# Reading a nanobody interface on a HicB antitoxin, one side chain at a time

The target was a HicB family antitoxin from a type II toxin-antitoxin system in a Chloroflexota bacterium. The binding site spanned one face of a helix, the neighboring strands and their loops, and our binder, a nanobody, met it mostly through its CDR3 loop.

Target sequence: MNPQHYSMLIQWDDEDNIYIVSIPELKLKTHGKTYDEAVKNALEVIELWLEVATSDGRPIPPPQKYVA

Starting nanobody: QVQLVESGGGLVQAGGSLRLACIASGRTVLLKMAAWFRQAPGKEREFVAAIVLESGTTYYGESVKGRFTISRDNAKNTVYLQMNRLKPEDTAVYFCAAALLLTEHPYHQEFLHFWGQGTQVTVSS

Modelled complex:
Amino acid sequence: MNPQHYSMLIQWDDEDNIYIVSIPELKLKTHGKTYDEAVKNALEVIELWLEVATSDGRPIPPPQKYVA
Amino acid sequence: QVQLVESGGGLVQAGGSLRLACIASGRTVLLKMAAWFRQAPGKEREFVAAIVLESGTTYYGESVKGRFTISRDNAKNTVYLQMNRLKPEDTAVYFCAAALLLTEHPYHQEFLHFWGQGTQVTVSS
């Protein structure tokens, strides 16, 4: 699985002044203080999660494809 | 797989102490943080404590600060919660959780990526 193919929803959180990134296919979230940091952390958490899931033989949800 | 199993829960009188353990198995080298949350009946899950596994840096919820101590033994893949001066309001199911990335906002349960099944703690008066 290519981590860059997973969906990201990036939202500003006024409470903590951070960007929260949701990865819906994997039900993961992370954050960053900037947009760039949030995306970087999201890619890292996807990669690590996929490594765990692969070592377990756990089913890996596929990335959602764009549909026009 | 990363699996987290809690133990050490039970019934204890107010003012007493209890020590919870969370044993991690699987790809535990990938974990960066561990945390304890708790949930009383009818309430939302509440942050209790967190620890950065490499450095030992700790975070505590206001309601437990000074009474609870989180610690880890990395050689045993185990995280502990020492609970002292227990009160009836500490009664809850206690969950161990772990994260793949460090966060300075561990009270956001959504930043914890793996969860145990929980252990019941009951504090009687």

Residues are numbered sequentially along each chain, without an antibody numbering scheme. Every structure, and every gain, loss or tie, was a computational estimate rather than a measurement. Each step made one mutation in the template, meaning the best design up to that point.

## CDR3 against the strands and helix

Step 1 was F111R. The binder's F111 lay across the target's strands, touching I18, I20, K29, T30 and H31. Compared with the template, the mutant showed a large loss of predicted affinity. It could not be placed confidently on the target, perhaps because a charged, flexible arginine was a poor substitute for a flat ring beside two isoleucines.

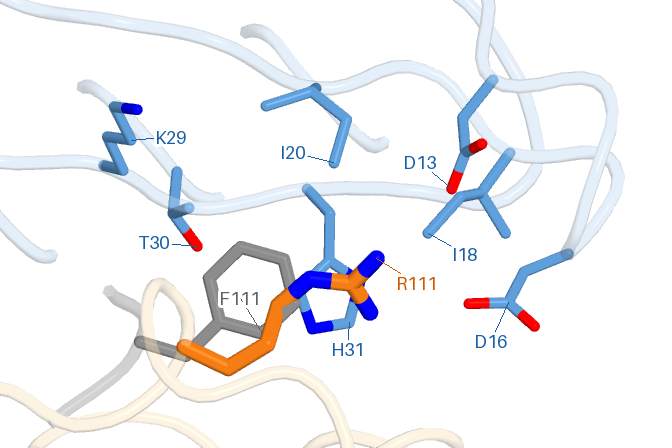
F111R near target I18, I20 and K29 to H31, with the old side chain gray, the new one orange and target residues blue. Each close-up shows one of several predicted models, with close polar atoms joined by dashes; the text counts only contacts that most of the models share.

Step 2, L100R, replaced a leucine that rested on V45, L48 and W49 of the target's helix. It was predicted to lose heavily to the template. No reliable binding geometry emerged, plausibly because burying a charge in such a greasy patch is costly.

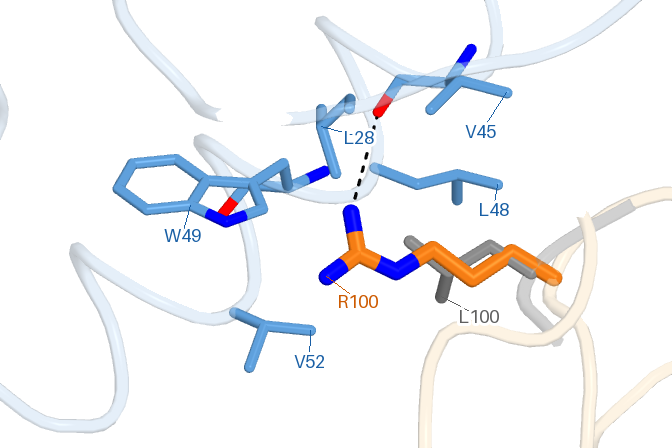
L100R with target V45, L48 and W49.

Step 3 tried L101W next door, where leucine touched the target's N41, E44 and V45. The mutation sharply decreased predicted affinity. The modelled complex was uncertain, and tryptophan may simply have been too bulky to fit against the helix.

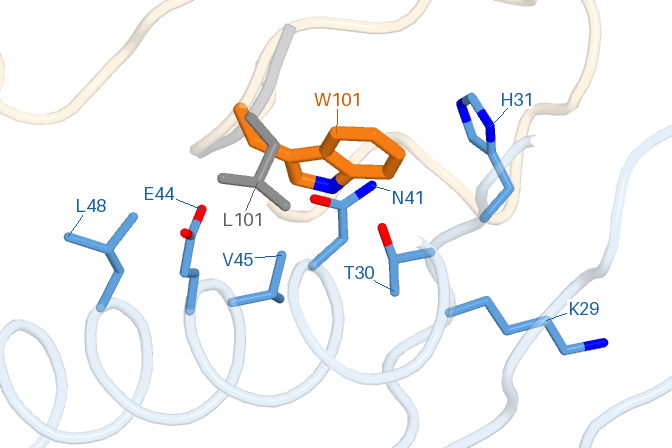
L101W with target N41, E44 and V45.

Step 4, L100M, returned to the leucine on the target's V45, L48 and W49. This binder showed a loss of predicted affinity. Methionine kept L48 and W49 but let go of V45. Elsewhere, the binder's V2 left target V52, and its H113 lost both its contact with L28 and its hydrogen bond to the K29 backbone. Being hydrophobic was apparently not enough without leucine's branched shape.

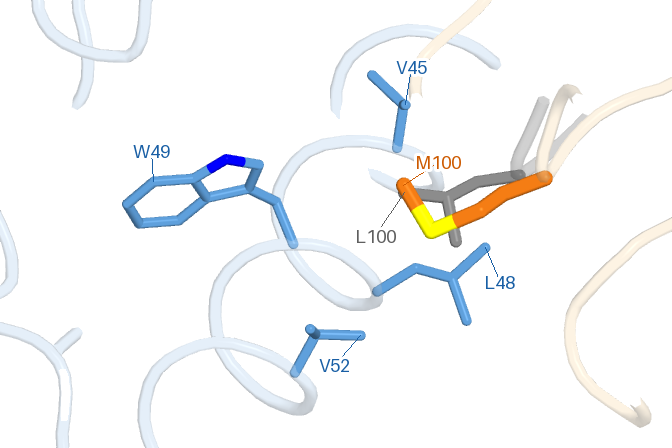
L100M with target V45, L48 and W49.

Step 5 put glutamine in place of the ring covering the target's I18, I20 and K29 to H31. F111Q was predicted to bind far more weakly than the template. It had no dependable docked position, suggesting that even a neutral polar group could not replace the ring's nonpolar surface.

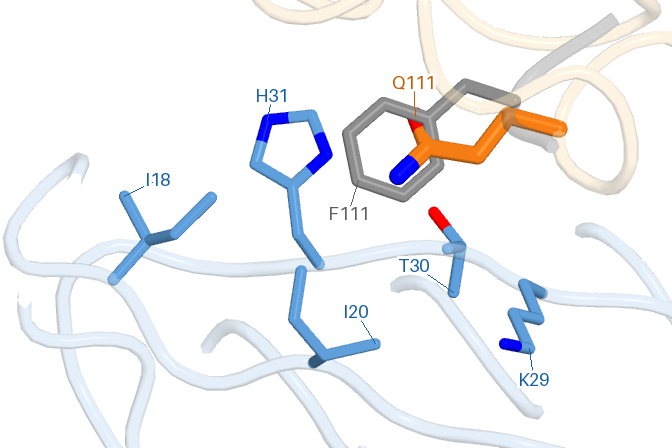
F111Q with target I18, I20 and K29 to H31.

Step 6 was L101Y, at the leucine beside target N41, E44 and V45. It greatly reduced predicted affinity. As with tryptophan, the binder's placement was unresolved, consistent with too little room for a large aromatic ring.

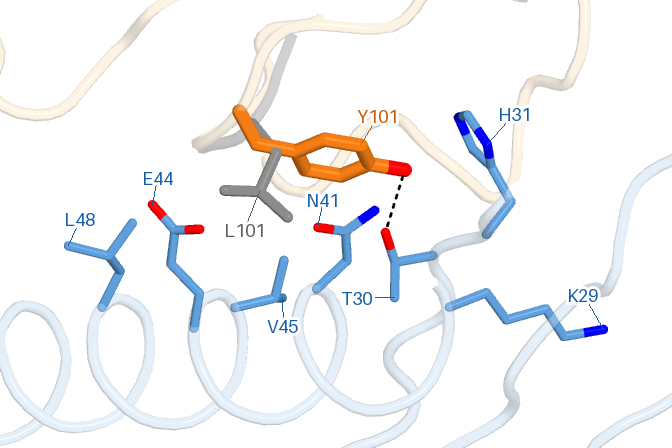
L101Y with target N41, E44 and V45.

Step 7, F111L, offered a smaller hydrophobic residue to the target's I18, I20 and K29 to H31. The mutant's modelled affinity fell below the template's. Leucine held K29, T30 and H31 but no longer reached either isoleucine. The binder's H108 gained a hydrogen bond to target D13, which apparently did not make up for the missing packing.

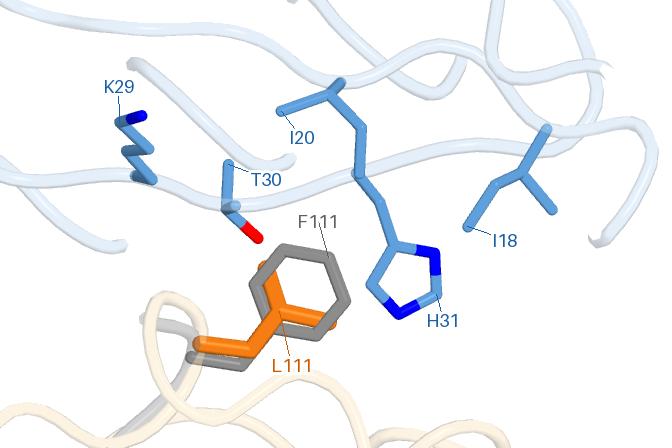
F111L with target I18, I20 and K29 to H31.

## In and around the CDR3 contact surface

Step 8 was L102K, at a leucine with no consistent contact with the target. It was predicted to beat the template on binding, and was carried forward. Lysine made no lasting contact either, so the contacts did not explain the gain. A positive charge might have been favorable near this acidic target at longer range.

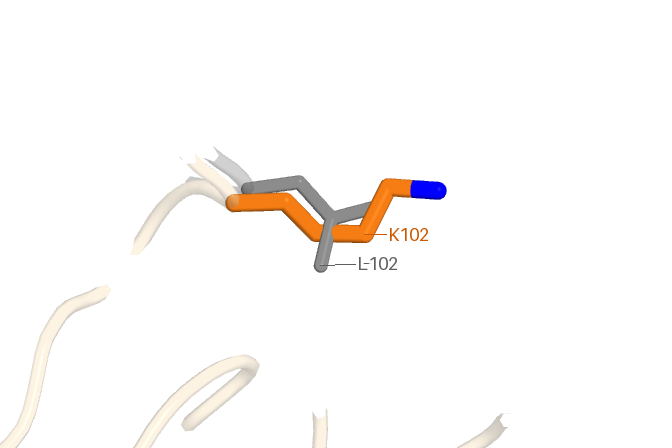
L102K, with no target residue close enough to be drawn.

Step 9, F111W, enlarged the ring that sat on the target's I18, I20 and K29 to H31. Predicted affinity dropped steeply. No trustworthy complex was obtained, which suggested that the space suited to phenylalanine could not take tryptophan's double ring.

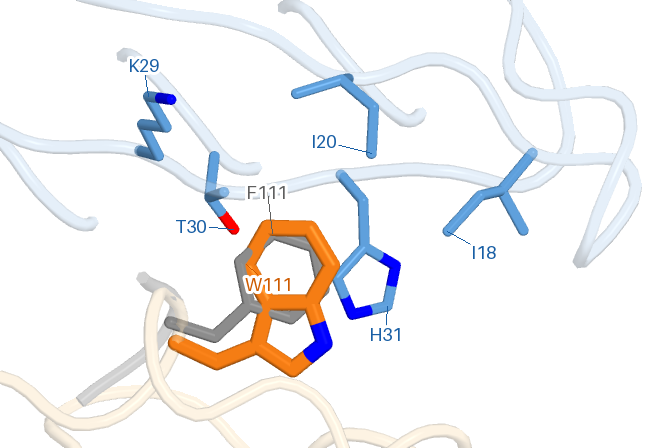
F111W with target I18, I20 and K29 to H31.

Step 10 was T103W. The binder's threonine both touched and hydrogen-bonded to target H31. Relative to the template, the mutant suffered a large predicted loss of affinity. Its position on the target was uncertain. Removing the hydroxyl and adding bulk could each have hurt, and this mutation did not separate them.

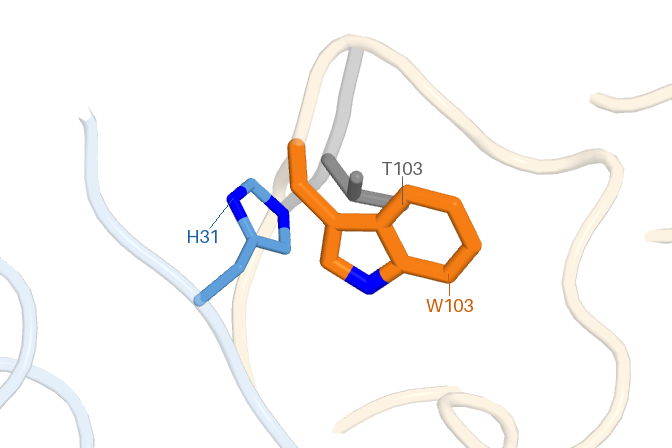
T103W with target H31.

Step 11, Y107F, removed the hydroxyl from a tyrosine that leaned on target D16 and hydrogen-bonded to it. The template was predicted to bind better than this mutant. Phenylalanine kept no stable contact at all, so the hydrogen bond had probably been holding the ring in place.

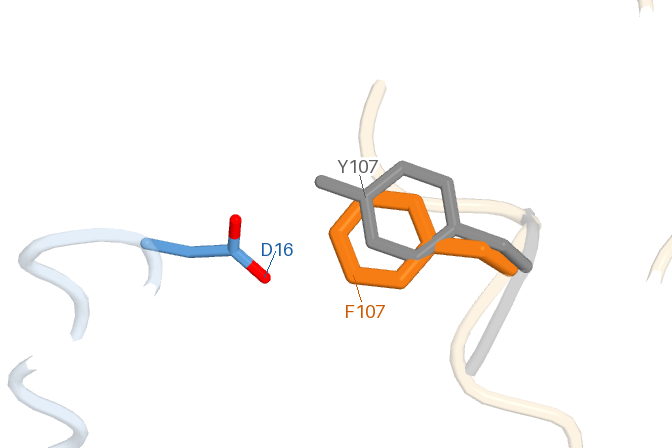
Y107F with target D16.

Step 12 made E110L, where the binder's glutamate lay against target K29. The mutation caused a large decrease in predicted affinity. Leucine still touched K29, so the contacts alone did not account for it. Glutamate may have offered a favorable charge near the lysine, although no salt bridge was modelled.

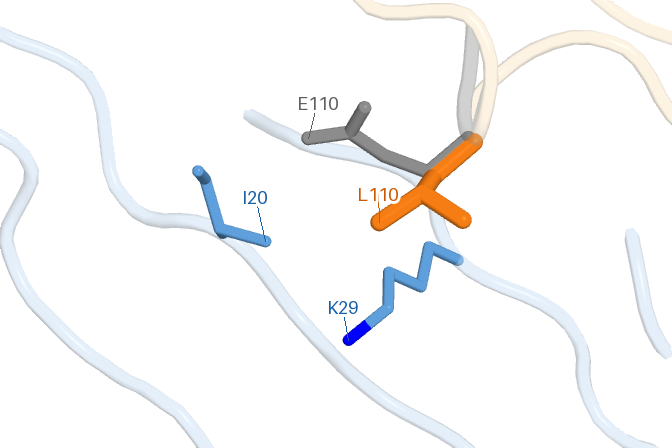
E110L with target I20 and K29.

## CDR1 along the helix

Step 13 was R27N. The binder's arginine touched target E51 and S55 and formed a salt bridge with E51. The mutant showed essentially no change in predicted affinity, and the template stayed. Asparagine only grazed V52 and S55, implying that the salt bridge contributed little, as is common when water competes for both charges.

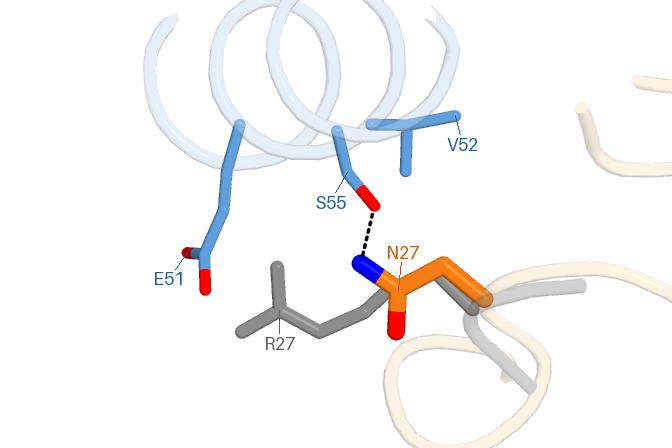
R27N with target E51, V52 and S55.

Step 14, L30Y, changed a leucine that touched only target E51. It roughly tied with the template on predicted binding and was not kept. Tyrosine reached L48, E51 and V52 and hydrogen-bonded to E51. Meanwhile the binder's R27 gave up E51, salt bridge included, for a hydrogen bond to S55. The gains and losses may have cancelled.

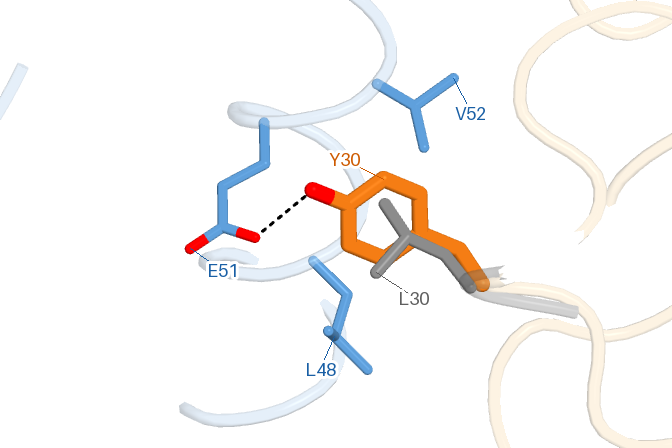
L30Y with target L48, E51 and V52.

## CDR3 over the strands and acidic loop

Step 15 repeated F111L, now in the template carrying L102K, where phenylalanine still covered the target's I18, I20 and K29 to H31. The mutation again lowered predicted affinity. Leucine once more missed I18 and I20, strengthening the case that the isoleucines mattered.

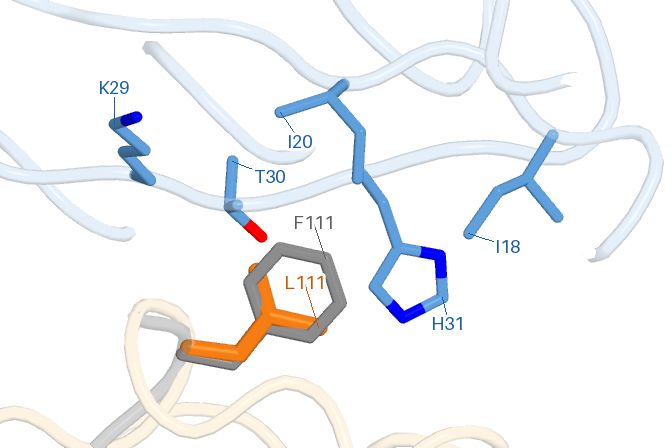
F111L with target I18, I20 and K29 to H31.

Step 16 was H105Y, at a histidine resting on target D16 and I18. This binder showed a gain in predicted affinity and became the template. Tyrosine kept those contacts and added H31, so its longer ring system probably covered more of the strand surface.

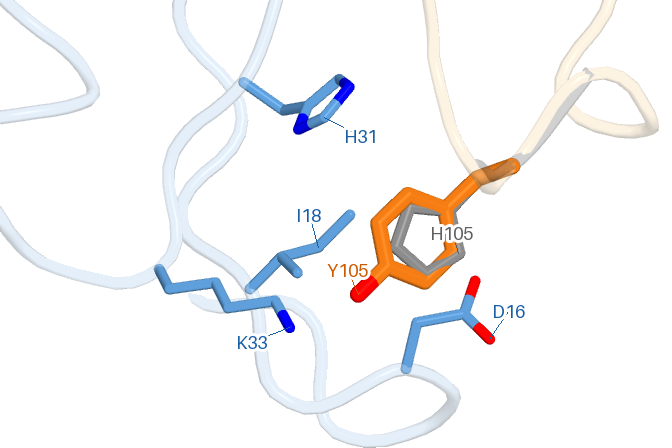
H105Y with target D16, I18 and H31.

Step 17, F111Y, added a hydroxyl to the ring on the target's I18, I20 and K29 to H31. It was predicted to lose to the template by a wide margin. Tyrosine retained K29 to H31 but lost both isoleucines, and the binder's H108 lost its hydrogen bond to D13. The hydroxyl likely pushed the ring off a tight, nonpolar seat.

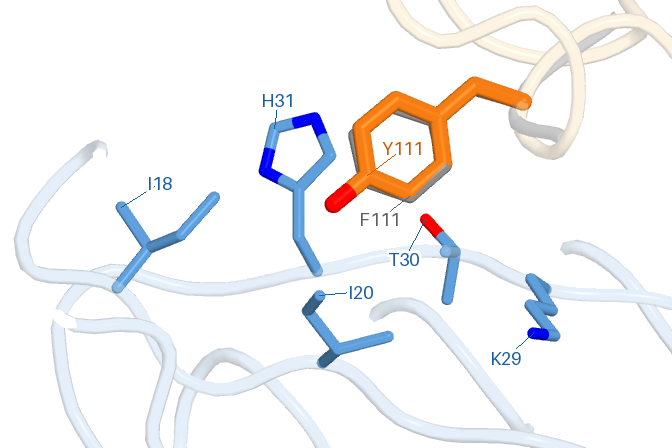
F111Y with target I18, I20 and K29 to H31.

Step 18 was H108R. In the template, this histidine hydrogen-bonded to target D13 and D16. The mutation increased predicted affinity and was kept. Arginine formed salt bridges with D13, E15 and D16 and also lay against E15, although the binder's V2 lost a backbone hydrogen bond to target D56. A long, reliably positive side chain probably suited this acidic cluster better than a mostly neutral histidine.

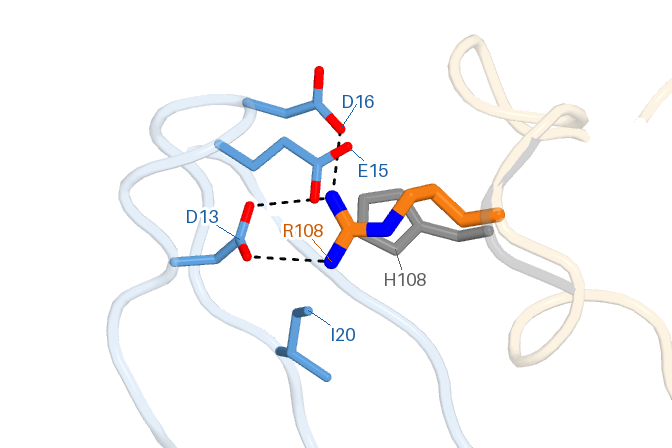
H108R with target D13, E15 and D16.

## The whole interface

The best design combined L102K, H105Y and H108R, and was predicted to bind far better than the starting nanobody. Its confidently modelled interface also included a salt bridge from the binder's E104 to target K33, which could not be credited to any one mutation.

Final nanobody: QVQLVESGGGLVQAGGSLRLACIASGRTVLLKMAAWFRQAPGKEREFVAAIVLESGTTYYGESVKGRFTISRDNAKNTVYLQMNRLKPEDTAVYFCAAALLKTEYPYRQEFLHFWGQGTQVTVSS

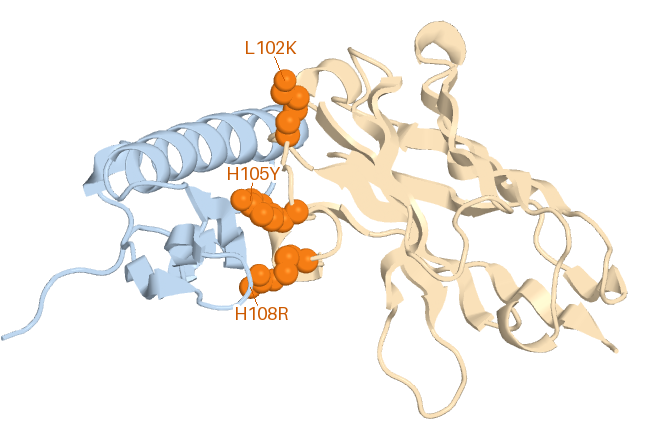
The final complex, with the target pale blue, the binder pale orange and the mutated side chains as orange spheres.

The predictions favored a closely fitted hydrophobic center in CDR3. Binder position 111 needed phenylalanine to span the target's I18, I20 and K29 to H31, and every smaller, larger or more polar replacement tried did worse. Leucine was preferred at 100, against V45, L48 and W49, and at 101, against N41, E44 and V45.

Around that center, the predictions favored arginine at binder position 108 for the target's D13, E15 and D16, tyrosine at 107 to hydrogen-bond to D16, and tyrosine at 105 to cover D16, I18 and H31. They also preferred threonine at 103 beside H31, glutamate at 110 beside K29, and lysine at 102 despite its lack of direct contact. CDR1 positions 27 and 30 tolerated the substitutions tried, without benefit.

The changes to avoid, by these predictions, were charge at 100 or 111, large rings at 101 or 103, and loss of the hydroxyl at 107 or the carboxylate at 110.